# Changing a minibinder against a DUF4253 domain-containing protein

The target was a DUF4253 domain-containing protein, possibly just one domain of it, and the binder was an 83-residue miniprotein.

Target sequence: MEWTAAIADLDAAGFPMLCALTPYGDAVFNQRQMPLLLAELDRLPAACGGEWVAQARELCQVVERGSHLYLWFLGD

Starting binder sequence: SNVIVVFDEKEGKEGFAAEYLSSEMIDKMSPEQLRSLARVALRKFGMSHDEVIEGLEIMEKKATSEEVKKAIRELIKEVKEAQ

Backbone model:
């Protein structure tokens, strides 16, 4: 399941970063945003979960531990 | 068509950090996702065609799916021809 379908009904107040994702654009997050983004991923309802969440968490950790790295969600 | 990737900003320029993508992640990418990655690298990060080709070559070597390897090789040809 792709993230755009999984997050379509999420409340922006609870998921400000994930709700910024779009199916037709790109979103970028810096190292300082990784703890907050990981917390949003951890709060996702089980129905929204899946392989993309595991991938996102792994890459969030890469960016958080690295230097000068950015996490990108690329849409169509 | 959705993909999650890491980009690296070193020495004052940005480039996608293909070495941070696992073989498993690359093997799940569609041709459209691969094309989107190359487009973003060229247009938003200002990478040269040669820099994008280098990143795609790293991904092709890491991929284990022959279908994905073929898609990456075809995209490399497209990037070369667009120069």
């Amino acid at each position: 399941m792709e993230w755009t379908a999984a997050i379509a009904d999420l409340d922006a107040a609870g998921f400000p970063m994930l709700c910024a994702l779009t199916p037709y654009g790109d979103a970028v997050f810096n190292q300082r945003q990784m703890p907050l983004l990981l917390a949003e991923l951890d709060r996702l309802p089980a129905a929204c979960g899946g392989e993309w969440v595991a991938q996102a968490r792994e890459l969030c950790q890469v960016v958080e531990r690295g230097s000068h790295l950015y996490l990108w969600f690329l849409g169509d | 068509s959705n993909v999650i990737v890491v980009f690296d900003e070193k020495e004052g320029k940005e480039g996608f950090a293909a070495e941070y993508l696992s073989s498993e992640m690359i093997d799940k990418m569609s041709p459209e996702q691969l094309r989107s990655l190359a487009r973003v690298a060229l247009r938003k990060f200002g990478m040269s065609h040669d820099e994008v080709i280098e990143g795609l070559e790293i991904m092709e070597k890491k991929a284990t799916s022959e279908e994905v390897k073929k898609a990456i090789r075809e995209l490399i040809k497209e990037v070369k021809e667009a120069q």

The site centered on the target strand from Leu69 to Leu74, which paired with the binder's first strand through backbone hydrogen bonds. Target Tyr70, Trp72 and Leu74 lined one face of this pairing. On the other, Leu69, Leu71 and Phe73 joined the helical residues Ala56, Leu59, Val62 and Val63 in a hydrophobic surface.

Every structure and binding outcome here was computed by a model assessing predicted interfaces, and none was measured. Each mutant changed only the binder and was compared with the best design so far, initially the starting sequence.

## 1. Positions 7, 28 and 81

Changing phenylalanine 7 to tyrosine, lysine 28 to asparagine and glutamate 81 to alanine was predicted to be highly unfavorable for binding. Binder Phe7 had rested against target Trp72, Lys28 had formed a salt bridge with target Glu51, and Glu81 had no steady contact. Asparagine could not supply lysine's charge, but the mutant had no reliable placement from which to judge the cause.

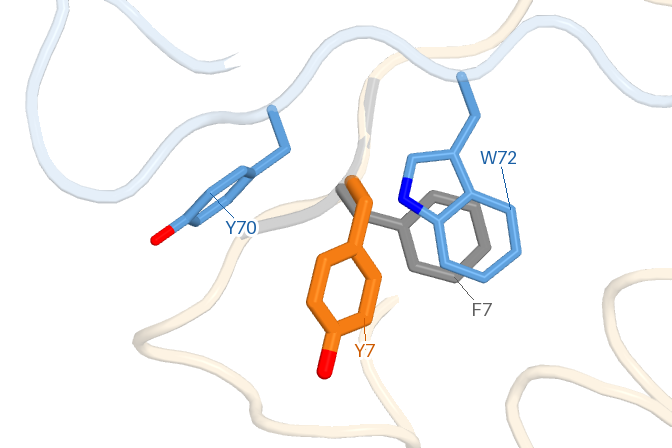
Phenylalanine 7 to tyrosine, with the old side chain gray, the new one orange, and target Tyr70 and Trp72 blue. Dashes in these pictures mark polar contacts in a single prediction; the discussion ignores those that don't recur across predictions.

## 2. Positions 6 and 20

With valine 6 to lysine and tyrosine 20 to tryptophan, predicted target engagement fell sharply. Binder Val6 had nestled among target Leu59, Val63 and Leu69, while Tyr20 covered target Val62 and Leu69. No dependable complex emerged. Burying a charge in this hydrophobic patch was a plausible cost, although the larger ring may also have interfered.

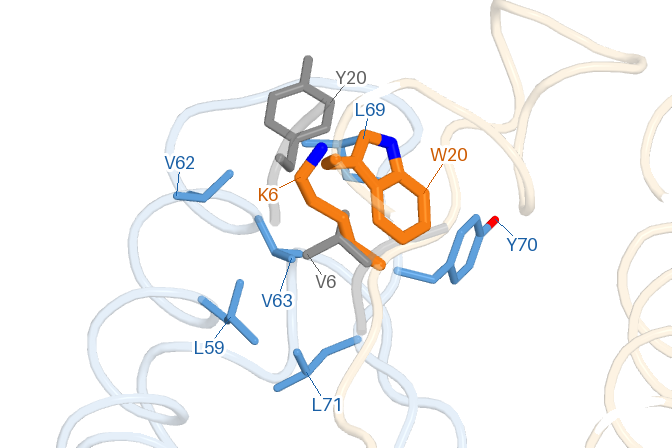
Valine 6 to lysine and tyrosine 20 to tryptophan, with target Leu59, Val62, Val63 and Leu69.

## 3. Positions 7 and 28

The mutant combining phenylalanine 7 to tyrosine with lysine 28 to asparagine was predicted to be a far weaker binder. Its position on the target was again uncertain. Binder Glu81 was intact this time, so its replacement had not been necessary for the first mutant's decline.

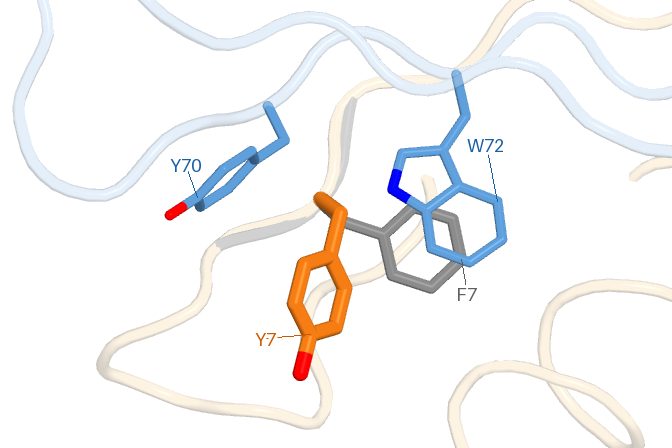
Phenylalanine 7 to tyrosine, beside target Tyr70 and Trp72.

## 4. Positions 20, 44 and 45

With tyrosine 20 to leucine, lysine 44 to tyrosine and phenylalanine 45 to tryptophan, the binder was expected to bind much less avidly. Binder Lys44 had paired with target Asp26 and, like Phe45, leaned on target Trp72. The changes removed a positive charge, added bulk there, and shrank the cover over target Val62 and Leu69. Any could have contributed, and the binding geometry remained unresolved.

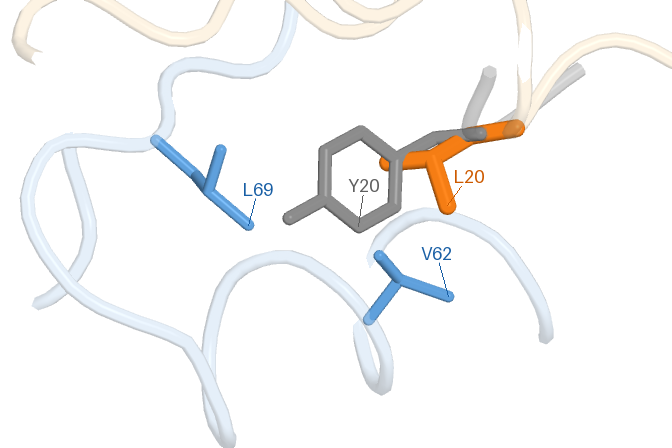
Tyrosine 20 to leucine, beside target Val62 and Leu69.

## 5. Positions 9, 25 and 45

For glutamate 9 to threonine, methionine 25 to glutamine and phenylalanine 45 to alanine, modelled binding worsened greatly. Binder Glu9 had hydrogen-bonded to target Tyr70, Met25 had lain against target Gln55 and Leu59, and Phe45 against target Trp72. The model could not settle on an arrangement, perhaps because shorter or more polar side chains covered these surfaces poorly.

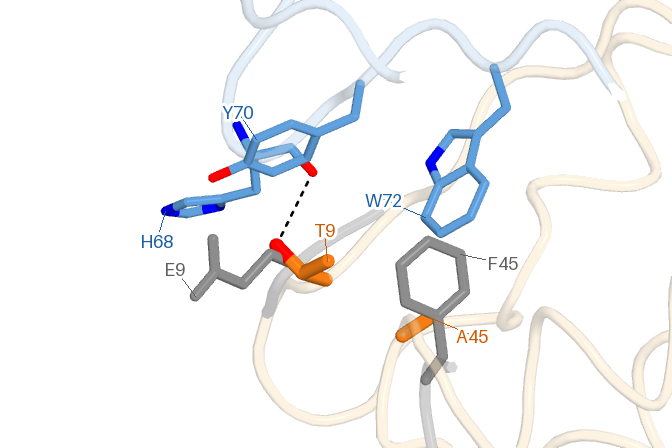
Glutamate 9 to threonine and phenylalanine 45 to alanine, with target His68, Tyr70 and Trp72.

## 6. Positions 7, 14 and 28

When phenylalanine 7 to tyrosine, glutamate 14 to glycine and lysine 28 to asparagine were introduced, the predicted verdict was improvement. Binder Tyr7 kept its backbone bond to target Tyr70 and now touched that residue as well as Trp72. Asn28 replaced the salt bridge to target Glu51 with a hydrogen bond.

Only Gly14 distinguished this mutant from the third, so it made the difference in this combination. Neither residue at position 14, in the binder's second strand, steadily touched the target, suggesting an indirect effect, perhaps on backbone shape. All three changes were carried forward.

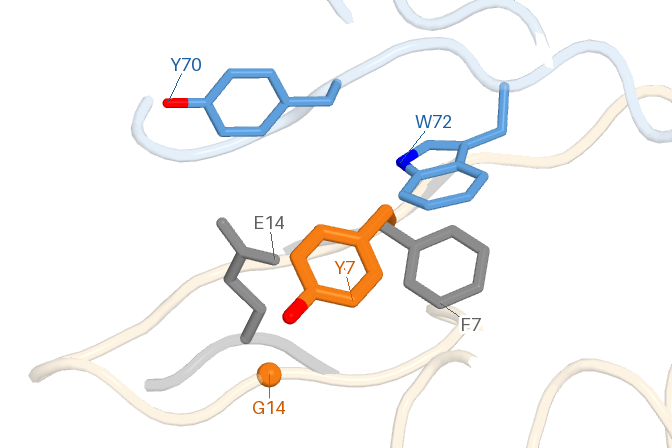
Phenylalanine 7 to tyrosine and glutamate 14 to glycine, with target Tyr70 and Trp72.

## 7. Positions 6 and 8

Changing valine 6 to asparagine and aspartate 8 to threonine was computed to be strongly unfavorable. Both binder residues had contacted target Leu69, and the mutant could not be placed with confidence. As with lysine earlier, a polar group at position 6 probably suited the hydrophobic patch badly, though neither was tested alone.

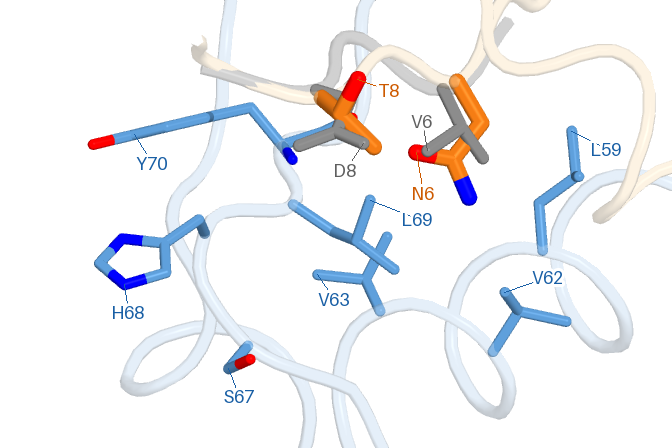
Valine 6 to asparagine and aspartate 8 to threonine, near target Leu59, Val63 and Leu69.

## 8. Positions 2 and 4

After asparagine 2 to histidine and isoleucine 4 to leucine, predicted engagement was greatly reduced. Binder Asn2 had touched target Trp3, while Ile4 sat among target Trp3, Ala56, Leu59, Leu71 and Phe73. Leucine branches farther from the backbone and favors strands less, which may have mattered, but no trustworthy structure separated its effect from histidine's.

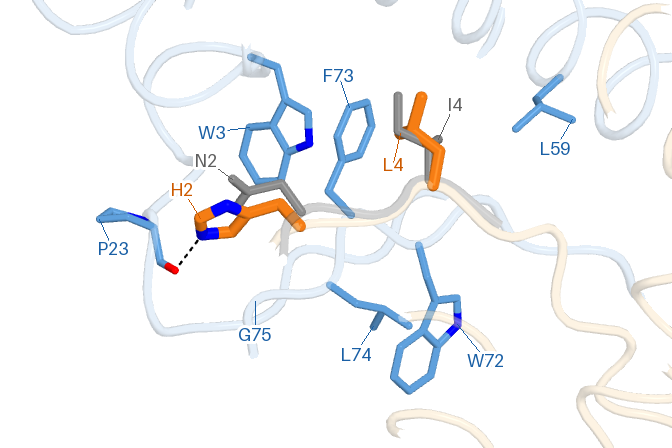
Isoleucine 4 to leucine and asparagine 2 to histidine, near target Trp3, Leu59 and Phe73.

## 9. Positions 7 and 25

The mutant with tyrosine 7 to valine and methionine 25 to tryptophan was predicted to be the weaker binder. Binder Val7 preserved the backbone bond and the contact with target Trp72, but no longer lay against target Tyr70. Trp25 still met target Leu59, while touching Gln55 instead of Glu58. The smaller surface at position 7 or the rigid ring at 25 could have explained the loss.

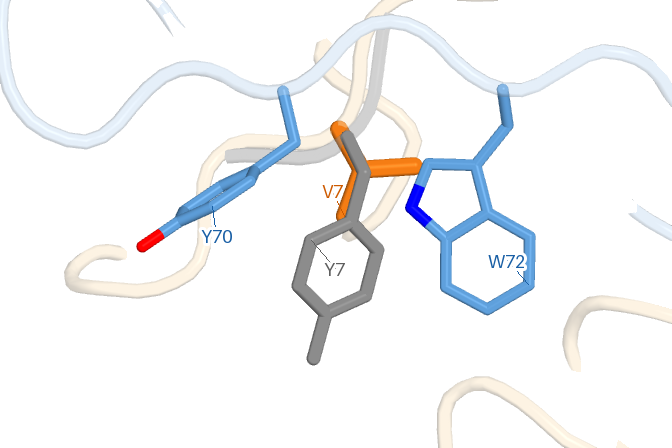
Tyrosine 7 to valine, beside target Tyr70 and Trp72.

## 10. Positions 1 and 3

With serine 1 to tryptophan and valine 3 to alanine, the binder was expected to hold the target far less tightly. Binder Ser1 had made a backbone hydrogen bond to target Asp76, and Val3 had both paired with and rested on target Leu74. Alanine offered less hydrophobic surface and tryptophan much more bulk, but the complex was too uncertain to show which mattered.

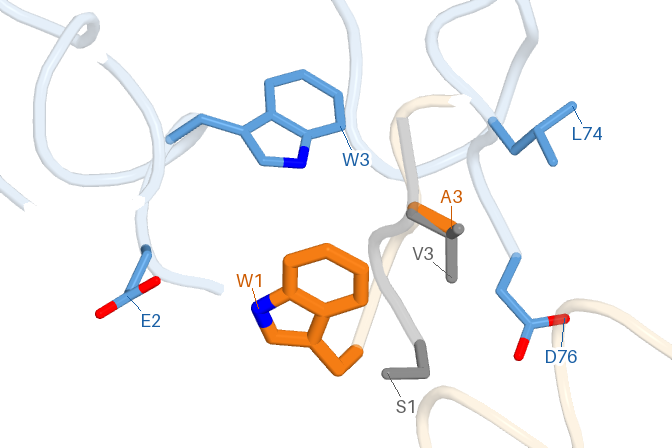
Valine 3 to alanine and serine 1 to tryptophan, near target Trp3, Leu74 and Asp76.

## 11. Positions 9, 20 and 44

For glutamate 9 to valine, tyrosine 20 to phenylalanine and lysine 44 to glutamate, predicted binding deteriorated severely. Valine lacked binder Glu9's polar tip for target Tyr70, phenylalanine lacked Tyr20's hydroxyl, and glutamate reversed the charge that had paired with target Asp26. Repulsion was a reasonable suspect, though no firm binding arrangement was found.

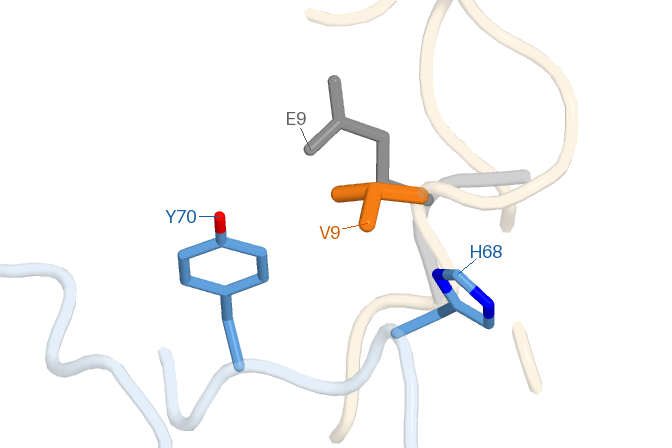
Glutamate 9 to valine, beside target His68 and Tyr70.

## 12. Positions 2, 7 and 20

Introducing asparagine 2 to leucine, tyrosine 7 to methionine and tyrosine 20 to isoleucine brought a large predicted impairment. Binder Asn2 had met target Trp3, and the tyrosines had covered opposite faces of the target strand. The mutant's placement was doubtful, possibly because aliphatic side chains could not reproduce the rings' broad contacts.

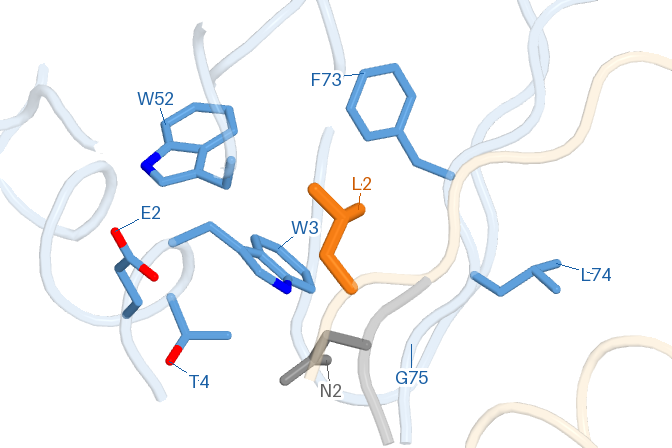
Asparagine 2 to leucine, near target Glu2, Trp3 and Thr4.

## 13. Positions 13 and 58

Changing lysine 13 to proline and isoleucine 58 to glutamate was predicted to be very unfavorable. Neither binder residue had steadily touched the target, and no credible complex resulted, so contacts offered no explanation. Proline in the second strand, or a charge replacing a hydrophobic residue in the third helix, may have disturbed the fold.

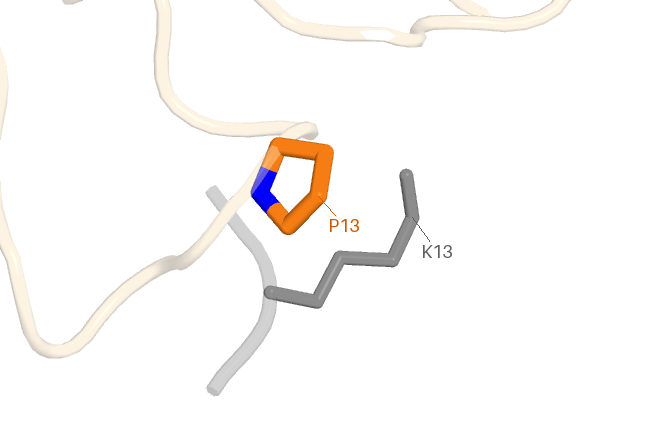
Lysine 13 to proline, laid onto the earlier design's pose, with no target residue close enough to draw.

## 14. Positions 3, 8 and 45

With valine 3 to alanine, aspartate 8 to tyrosine and phenylalanine 45 to leucine, modelled engagement dropped steeply. Binder Ala3 still met target Leu74, and Leu45 still met target Trp72. Tyr8 kept target Leu69 and reached His68, as did binder Lys10, but Glu9 lost its hydrogen bond to target Tyr70. The added contacts apparently did not offset that loss or the smaller hydrophobic side chains.

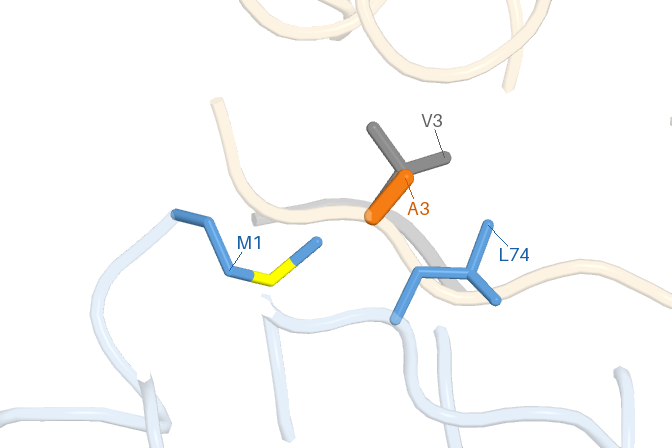
Valine 3 to alanine, beside target Met1 and Leu74.

## 15. Positions 4 and 8

The mutant carrying isoleucine 4 to valine and aspartate 8 to leucine was computed to be a much weaker binder. It had no well-defined position on the target. Valine, one carbon smaller, may have underfilled the pocket around target Leu59, Leu71 and Phe73, while leucine removed a charge beside target Leu69.

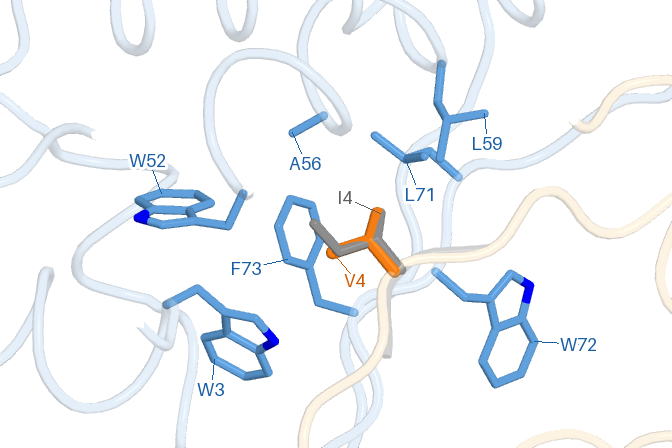
Isoleucine 4 to valine, among target Trp3, Ala56, Leu59, Leu71 and Phe73.

## 16. Positions 3 and 21

With valine 3 to isoleucine and leucine 21 to aspartate, the binder was predicted to bind far less avidly. Binder Val3 had adjoined target Leu74, and Leu21 had only grazed target Leu59. The model gave no reliable complex. A charge at the hydrophobic patch's edge seemed the harsher change, but crowding by isoleucine could not be excluded.

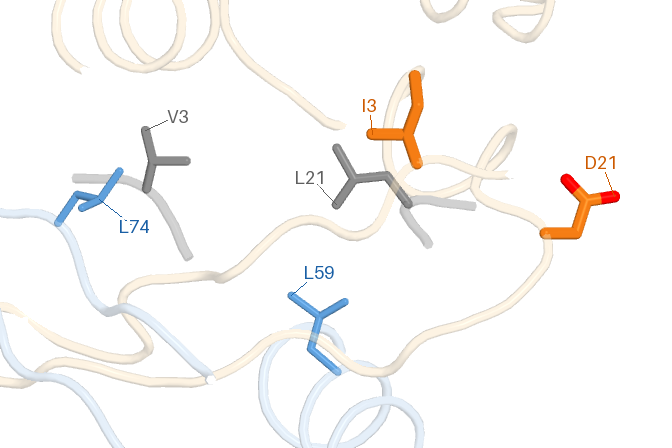
Valine 3 to isoleucine and leucine 21 to aspartate, laid onto the earlier design's pose, with target Leu59 and Leu74.

## 17. Positions 51 and 75

For the binder's glutamate 51 to aspartate and leucine 75 to alanine, predicted binding improved. These positions, in the third and fourth helices, had no steady target contact before or after, so contacts did not explain the gain. The shorter side chains may have adjusted the binder's own helices. Both changes entered the best design so far.

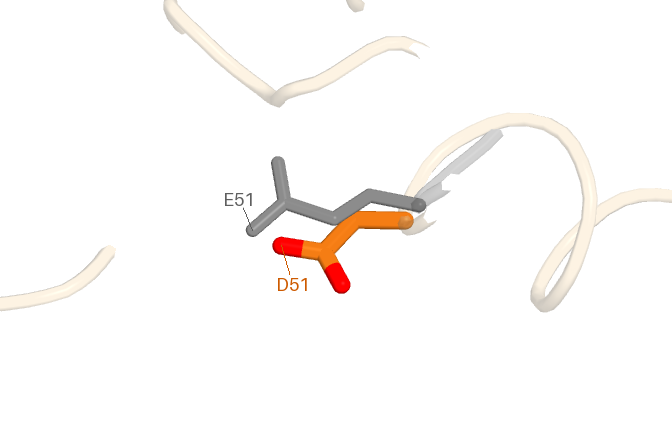
Binder glutamate 51 to aspartate, with no target residue close enough to draw.

## 18. Positions 4 and 25

When isoleucine 4 to valine and methionine 25 to glutamine were introduced, the predicted verdict was severe impairment. Binder Ile4 and Met25 had both pressed against target Leu59, with Met25 also reaching target Gln55 and Glu58. Reduced hydrophobic coverage might explain why no convincing complex formed. Each change had appeared in an earlier declining mutant, but never alone.

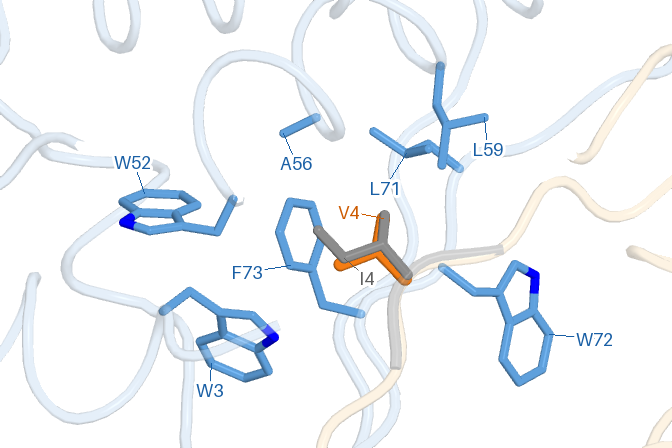
Isoleucine 4 to valine, with target Trp3, Ala56, Leu59, Leu71 and Phe73.

## 19. Positions 40 and 66

Changing valine 40 to alanine and glutamate 66 to proline was predicted to be favorable for binding. Binder Ala40, in the second helix, retained valine's contact with target Leu74, while position 66 made no steady contact either way. Alanine's preference for helices or proline's rigidity may have helped, but the contacts did not reveal the cause. Both changes were kept.

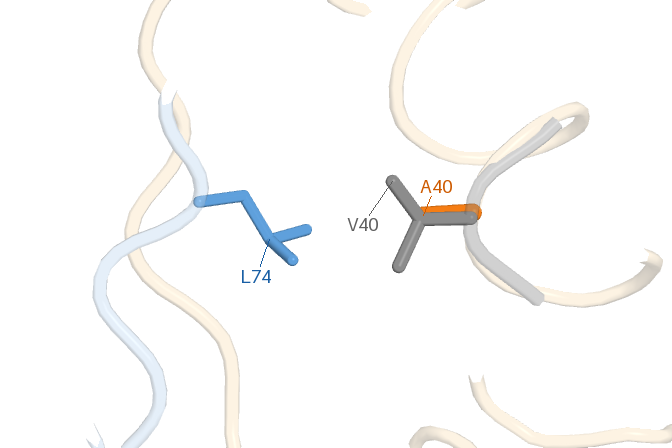
Valine 40 to alanine, beside target Leu74.

## What this target wanted from a binder

The nineteenth mutant was the best overall, with a confidently modelled interface and far better predicted binding than the start. It carried Tyr7, Gly14, Asn28, Ala40, Asp51, Pro66 and Ala75, although Asn28 no longer figured among its target contacts.

Final binder sequence: SNVIVVYDEKEGKGGFAAEYLSSEMIDNMSPEQLRSLARAALRKFGMSHDDVIEGLEIMEKKATSPEVKKAIREAIKEVKEAQ

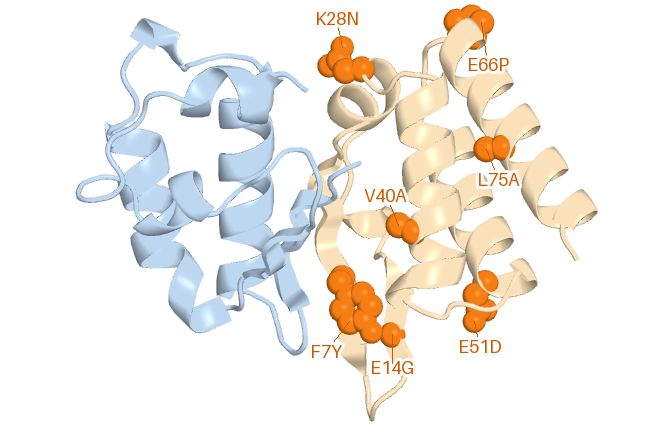
The final complex, with the target pale blue, the binder pale orange, and side chains differing from the start as orange spheres.

The predictions favored a binder strand whose positions 3, 5, 7 and 9 made backbone bonds to target Leu74, Trp72, Tyr70 and His68. On one face, they favored branched hydrophobic side chains at binder positions 4 and 6, specifically isoleucine and valine, with Tyr20, Leu21 and Met25 covering the patch around target Leu59, Val62 and Leu69.

On the other face, they favored aromatic rings at binder positions 7 and 45 against target Trp72, Val3 and a small Ala40 against target Leu74, Glu9 bonding to target Tyr70, and a positive Lys44 opposite target Asp26.

The predictions disfavored mutants that put polar groups into the hydrophobic patch, reshaped Ile4, shrank the aromatic residues, reversed Lys44's charge or placed proline in the second strand. Those changes all came in combinations, so each warning remained an inference. Every predicted gain also included a change without steady target contact, which suggested that the fold supporting the interface deserved attention too.